# Tuning a minibinder against zebrafish iron-sulfur cluster assembly 1 homolog

The target was the mitochondrial iron-sulfur cluster assembly 1 homolog from Danio rerio, and the binder was an 84-residue helical miniprotein.

Target sequence: VSRRKILSTRAALTLTPSAVNKVKQLLDNKPEYIGLKVGVRTRGCNGLTYTLDYTKNKEQSDEEVLQDGVRVFIEKKAQLTLLGTEMDFVETKLSSEFVFNNPNIKGTCGCGESFNI

Starting binder: SPVIRYIIRQVYRLIMAEHLSLDYAISQLRIYRRMARRVSSEAYDIVDFVIRYMEANRSQMTEAFLRDVLRWLRRQLMRVDEEQ

Predicted complex (target, then binder):
């Protein structure tokens, strides 16, 4: 096992197969981007809203998640709140969106904002 | 900064403790936050953020997850120390 794996920055985020497939689909025609970057912003008194953007590079303070050939980068500000979180892609009859569920912390605000695709 | 390096060592000791309670960790982090105030606003903000996160999730914070949070904190403080 490589020292990098043993040091395990502990994947701040894991993706479901559905999320992996959707990220692959989103990046399929965008060779200039190396992955998606997850950020966070404060949203009134309801807590945090996660943001998703395409990114061309990894910033120094970002954490990188490499899973099944998909790269997701996590802004410093989002790293703590996403620690141990599962990123899923959920389709309903009326919408589709990425959602973030933290199995360690139930009831914490972690609602996913719909990514405009 | 010698202060930031001291805090990094103390956080490591918390991570490695055989028994780690949330209340004890919070009490220690409050001390470290006060110490950081005089030397680094970035370190202060990071420690403060962790305290608030732990307090907001007190009823659900397992010991194992608490150690993961403290490992994250230590990494951020190490980055702050490298930049000074």
């Amino acid at each position: 096992v490589s020292r990098r794996k043993i040091l395990s920055t502990r994947a701040a985020l894991t993706l479901t197969p559905s999320a992996v497939n959707k990220v692959k689909q989103l990046l399929d025609n965008k060779p200039e981007y190396i992955g998606l970057k997850v950020g966070v912003r404060t949203r009134g008194c309801n807590g945090l809203t996660y943001t998703l953007d395409y990114t061309k590079n990894k910033e120094q303070s970002d954490e990188e998640v490499l899973q099944d050939g998909v790269r997701v980068f996590i802004e410093k500000k989002a790293q703590l709140t996403l620690l141990g979180t599962e990123m899923d892609f959920v389709e309903t009859k009326l919408s589709s969106e990425f959602v973030f569920n933290n199995p360690n912390i139930k009831g914490t605000c972690g609602c996913g904002e719909s990514f405009n695709i | 900064s010698p202060v930031i390096r001291y805090i990094i060592r103390q956080v490591y000791r918390l991570i490695m403790a055989e028994h780690l309670s949330l209340d004890y960790a919070i009490s220690q982090l409050r001390i470290y936050r006060r110490m950081a105030r005089r030397v680094s606003s970035e370190a202060y903000d990071i420690v403060d953020f962790v305290i608030r996160y732990m307090e907001a999730n007190r009823s659900q914070m397992t010991e194992a997850f608490l150690r993961d949070v403290l490992r994250w904190l230590r990494r951020q403080l190490m980055r702050v120390d490298e930049e000074q």

The target's site combined helical residues (Lys76, Gln79, Leu80, Thr81), Glu63 on a strand, and loop residues including Gln60, Ser61, Leu83 and Asn104 to Lys106. The binder faced it with helices 3 and 4.

All structures were computer models, and all binding effects were predicted from them rather than measured. Each design was made from, and compared with, the best one so far, called the template.

## 1. F65M+W72G

On binder helix 4, Phe65 rested against target Leu83, Asn104 and Ile105, while Trp72 covered target Gln79 and Leu80 and hydrogen-bonded to the glutamine. Carrying F65M+W72G, the modelled complex appeared far less stable than the template. No reliable binding pose emerged. Removing both rings probably uncovered the target's hydrophobic patch, though their contributions could not be separated.

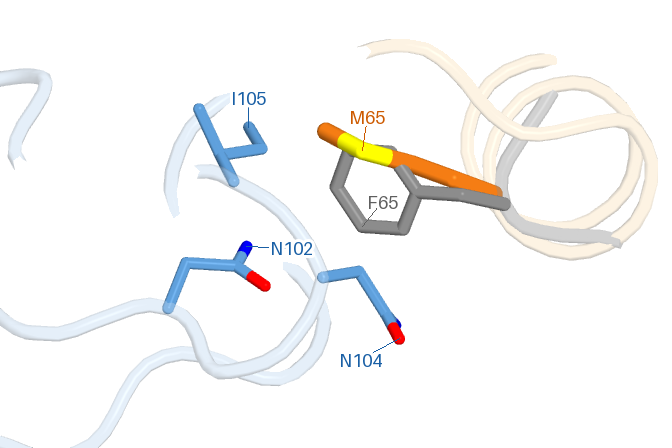
F65M near target Asn102, Asn104 and Ile105, with the old side chain overlaid in gray, the new one orange and the target blue. The close-ups each come from a single predicted structure, whose polar contacts are dashed; the discussion ignores those that don't recur across predictions.

## 2. E42R

Glu42 on binder helix 3 formed a salt bridge with target Lys76. With E42R, the binder was predicted to bind less avidly. The arginine sat near that lysine, presumably turning attraction into repulsion.

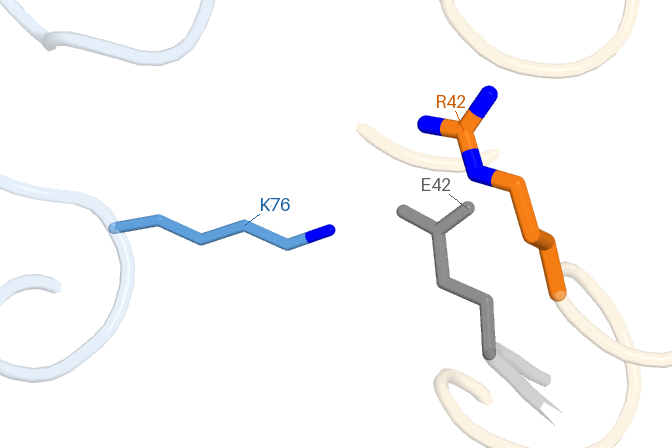
E42R beside target Lys76.

## 3. V50A+Y53F+N57H

On helix 3, Val50 grazed target Leu80, Tyr53 lay on target Leu80 and Thr81, and Asn57 touched target Ile105 and hydrogen-bonded to Thr108. The V50A+Y53F+N57H variant was a better predicted binder and became the template. Phe53 now also reached target Ile105, which His57 still touched, and Gln76 gained a hydrogen bond to target Glu63. Fuller burial of the isoleucine may have helped, but no single mutation could be credited.

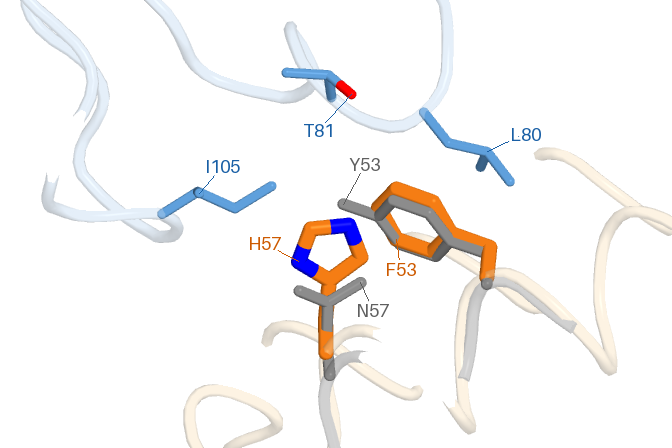
Y53F and N57H with target Leu80, Thr81 and Ile105.

## 4. M16L+H57Y

Met16 on helix 1 contacted target Leu7, and His57 leaned on target Ile105. If tested, M16L+H57Y would be expected to come out about level with the template, which was kept. Leu16 had no consistent partner, suggesting that contact was dispensable, while Tyr57 still offered target Ile105 a ring.

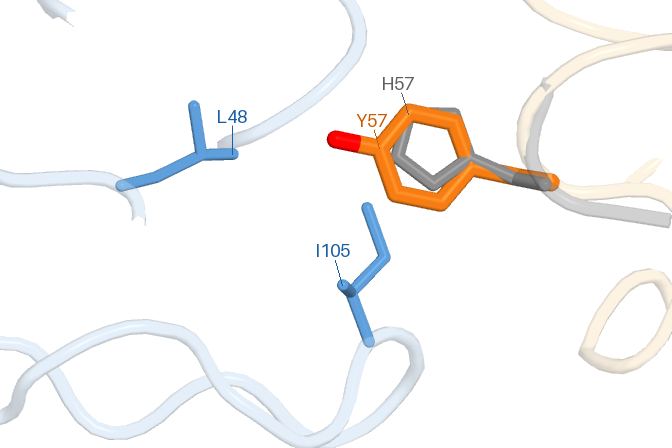
H57Y with target Leu48 and Ile105.

## 5. Q10E+E83Q

Gln10 on helix 1 made no lasting contact, and Glu83 on helix 4 only brushed target Gln60. The computed effect of Q10E+E83Q was roughly neutral, so neither was retained. Both replacements stayed just as peripheral, which probably explained it.

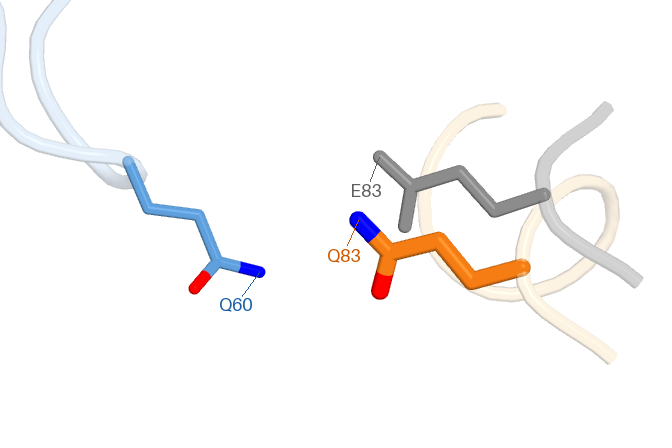
E83Q near target Gln60.

## 6. H57F+V69Y+R71W

His57 met target Ile105; on helix 4, Val69 sat against target Leu80 and Arg71 skimmed target Leu7. Carrying H57F+V69Y+R71W, the predicted complex looked much less stable than the template and had no dependable pose. A tyrosine may have been too bulky for the valine's space, though the other mutations could have contributed.

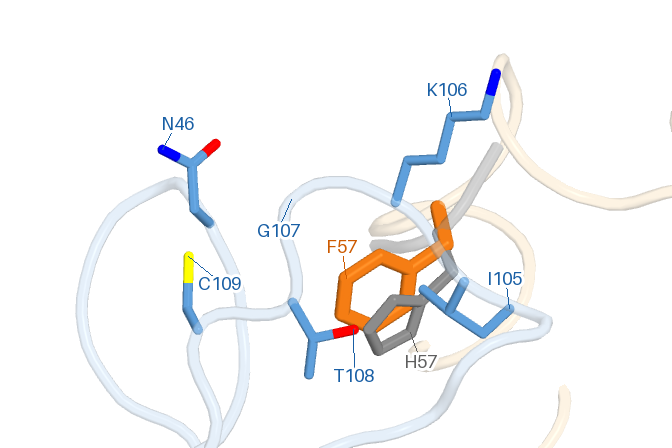
H57F with target Asn46 and Ile105 through Cys109.

## 7. I46Y+E83Q

Ile46 on helix 3 scarcely reached target Lys76, and Glu83 was similarly marginal at target Gln60. With I46Y+E83Q, the binder was expected to bind slightly more avidly, and both mutations were carried forward. Tyr46 lay against target Lys76, and Gln83 hydrogen-bonded to target Gln60. An aromatic ring can cover a lysine's hydrocarbon stem, and E83Q had done little in design 5, but the tyrosine was never tried alone.

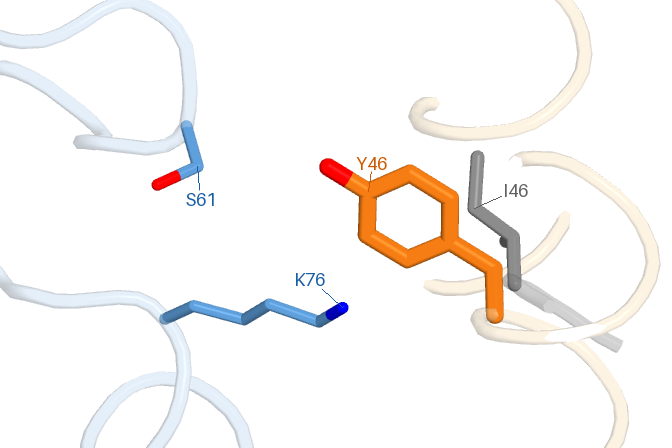
I46Y with target Ser61 and Lys76.

## 8. H57I+F65Q

His57 and Phe65 shared target Ile105, with Phe65 also covering target Leu83 and Asn104. The H57I+F65Q variant was a far worse predicted binder than the template and could not be placed reliably. As in design 1, losing Phe65 was a plausible cause, since polar glutamine poorly matches a greasy surface, although His57 changed too.

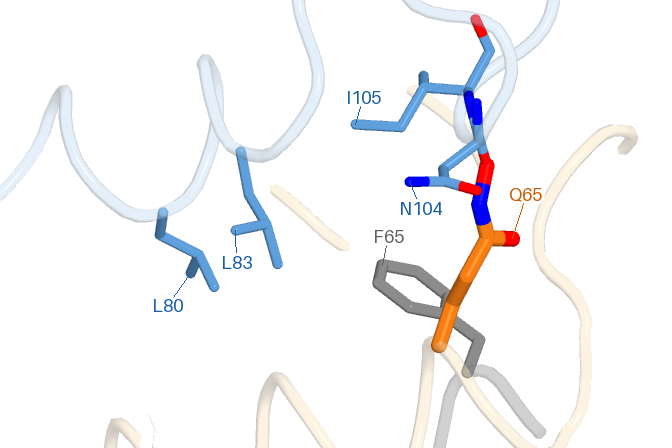
F65Q with target Leu80, Leu83, Asn104 and Ile105.

## 9. Y6F

Tyr6 on helix 1 had no regular partner on the target. In a test, Y6F would be expected to finish about even with the template, so it was not adopted. Phe6 also stayed off the interface, where the missing hydroxyl presumably mattered little.

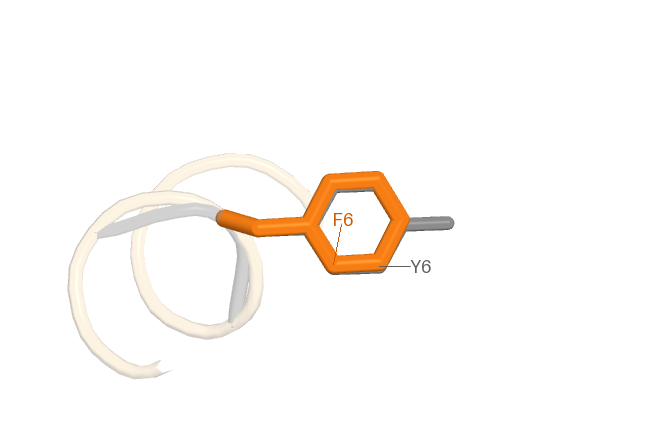
Y6F, with no target residue close enough to draw.

## 10. D45E+V47I+Q60R

On helix 3, Asp45 lightly touched target Lys76, and Val47 had no stable contact. Binder Gln60 rested on target Ile105 and hydrogen-bonded to the Lys106 backbone. The predicted effect of D45E+V47I+Q60R was a large reduction in binding. Arg60 kept the backbone bond but lay along target Lys106 and Gly107, and positions 53, 57 and 60 all lost target Ile105. The other mutations were conservative, making the arginine the likeliest cause, though an unproven one.

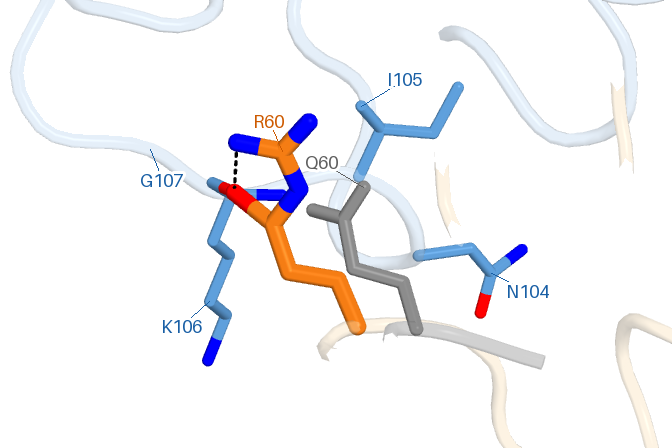
Q60R beside target Asn104 through Gly107.

## 11. H57L

His57 held its ring against target Ile105. Carrying H57L, the modelled complex appeared far less stable than the template. Leu57 hardly reached that isoleucine, Phe53 lost it, and binder Gln60 lost its bond to the target Lys106 backbone. Position 57 seemingly helped seat this whole loop, and hydrophobicity alone was not enough.

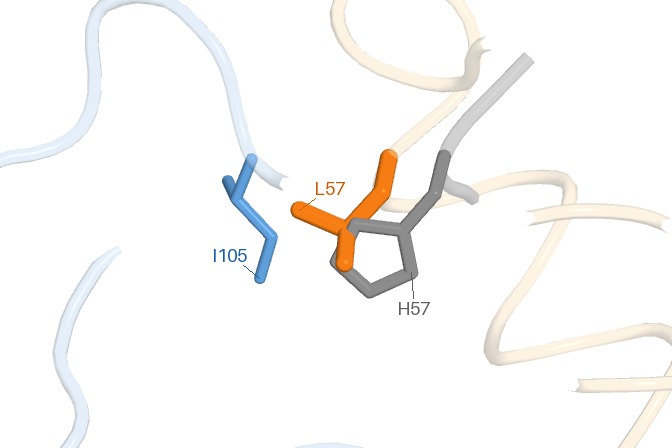
H57L near target Ile105.

## 12. F49M

Phe49 on helix 3 contacted target Lys77 and Leu80. With F49M, the binder was predicted to bind more avidly, and it became the template. Met49 settled against target Lys76, Asp45 formed a salt bridge with that lysine, and Trp72 reached target Leu83. The flexible methionine may have let the helices seat better than a rigid ring did.

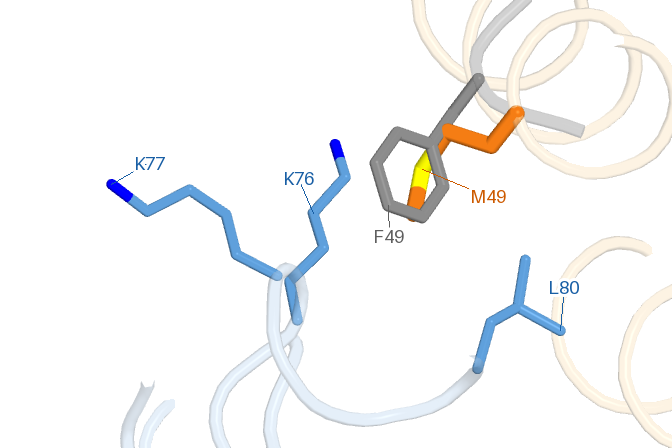
F49M with target Lys76, Lys77 and Leu80.

## 13. R52E+A64R

Neither Arg52 on helix 3 nor Ala64 on helix 4 consistently touched the target. The R52E+A64R variant was computed to be about as good a binder as the template, which stayed. Glu52 remained unengaged, and Arg64 approached the like-charged target Arg10 at little apparent cost, perhaps because both arginines could move.

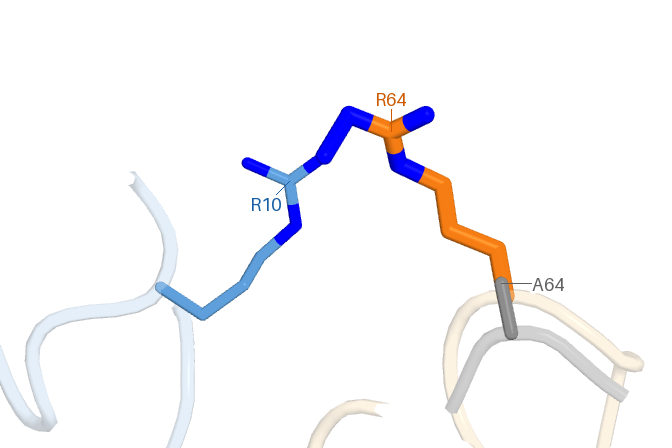
A64R near target Arg10.

## 14. D45E+D68Q

Asp45 paired with target Lys76, while Asp68 on helix 4 just grazed target Leu83. If tested, D45E+D68Q would be expected to come out roughly level with the template, and it was not kept. Glu45 preserved the salt bridge, and Gln68 touched target Leu83 and hydrogen-bonded to Asn104. A new hydrogen bond often just replaces one to water, which may explain the tie.

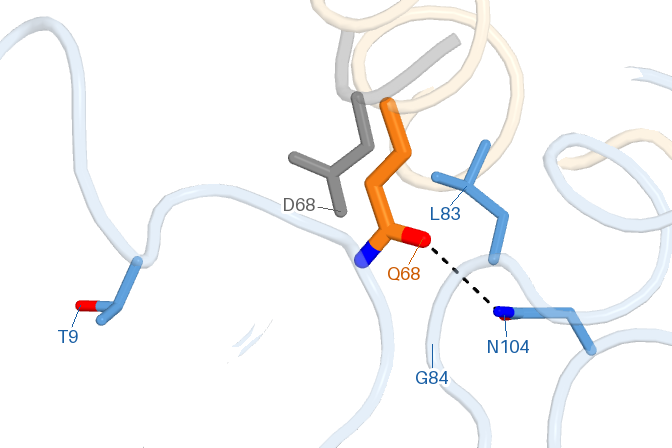
D68Q with target Thr9, Leu83, Gly84 and Asn104.

## 15. D45E+H57M+R75Y

Asp45 and helix 4's Arg75 formed salt bridges with target Lys76 and Glu63, respectively, and His57 touched target Ile105. Judged against the template, D45E+H57M+R75Y reduced predicted binding. Glu45 and Met57 kept their partners, but Tyr75 traded the salt bridge for contact with target Thr9. Binder Phe53, Gln60 and Phe65 also left target Ile105, so either loss could have been responsible.

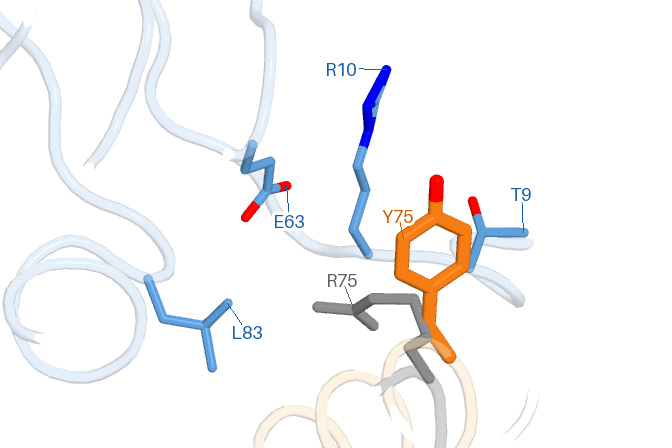
R75Y with target Thr9, Arg10, Glu63 and Leu83.

## 16. A50Y

Ala50 made only glancing contact with target Leu80. Carrying A50Y, the computed complex appeared much less stable than the template, with no convincing pose. A position that had accepted valine and alanine probably lacked room for tyrosine.

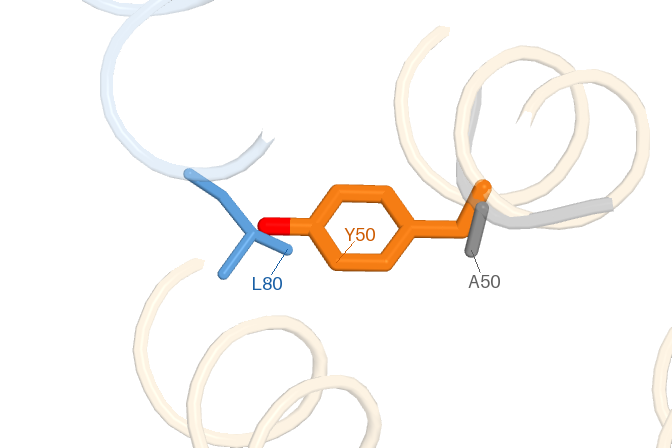
A50Y near target Leu80.

## 17. H57Y

His57 again started against target Ile105. With H57Y alone, the binder was predicted to bind much as before, and histidine was retained. Tyr57 kept that contact, as in design 4, suggesting that either flat, partly polar ring fitted.

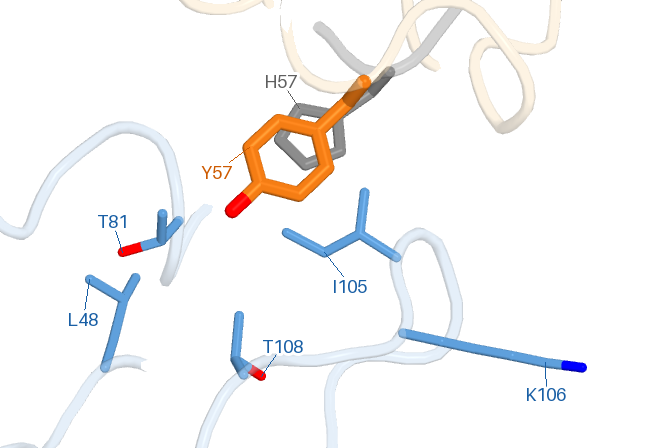
H57Y with target Leu48, Thr81, Ile105, Lys106 and Thr108.

## 18. H57V

This mutation put a small, branched side chain where His57 had met target Ile105. The H57V variant was a slightly worse predicted binder than the template. Val57 contacted target Ile117 instead, and Phe53 also gained that contact. This alternative packing might explain why valine cost so much less than leucine.

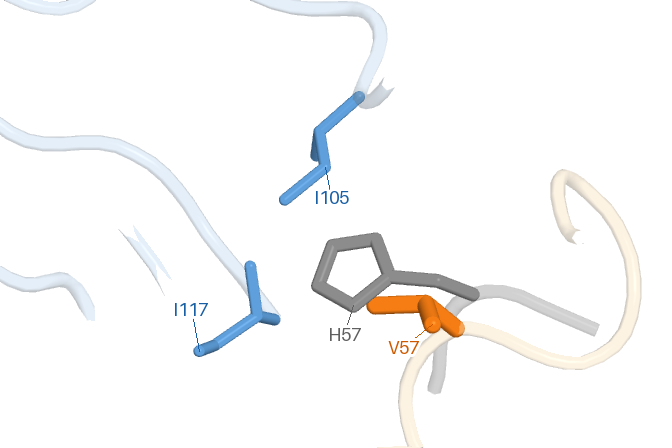
H57V with target Ile105 and Ile117.

## What this target wants from a binder

Design 12 was the best overall, carrying I46Y+F49M+V50A+Y53F+N57H+E83Q. It was predicted to bind far better than the start, with a confidently modelled interface.

Final binder: SPVIRYIIRQVYRLIMAEHLSLDYAISQLRIYRRMARRVSSEAYDYVDMAIRFMEAHRSQMTEAFLRDVLRWLRRQLMRVDEQQ

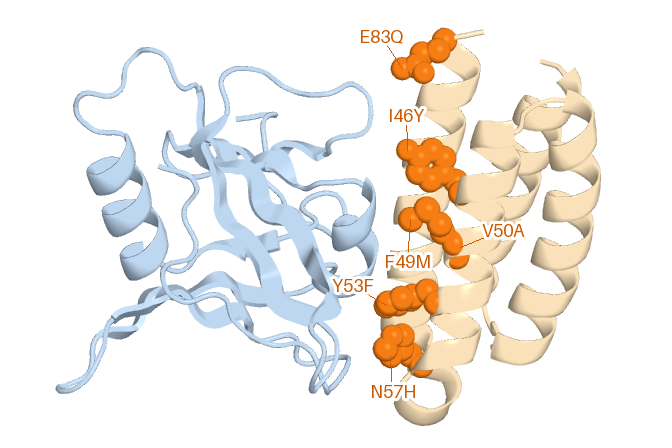
The final complex, with the target pale blue, the binder pale orange and side chains that differ from the start as orange spheres.

The predictions favored a hydrophobic center, with binder Phe53, Phe65, Val69 and Trp72 covering target Leu80, Leu83 and Ile105, although those four binder positions were only mutated alongside others. Position 50 did best small. At the target's Ile105 loop, histidine or tyrosine was preferred at binder position 57, with binder Gln60 hydrogen-bonding to the loop's backbone.

Around that center, the favored design surrounded target Lys76 with an acid at 45, tyrosine at 46 and flexible methionine at 49. Binder Arg75 and Gln76 engaged target Glu63, and binder Gln83 hydrogen-bonded to target Gln60.

The models disfavored a positive charge facing target Lys76, a bulky ring at 50, and leucine or, mildly, valine at 57. Combinations that replaced binder Gln60, Phe65, Val69, Trp72 or Arg75 also fell behind, while mutations away from the interface generally made little predicted difference.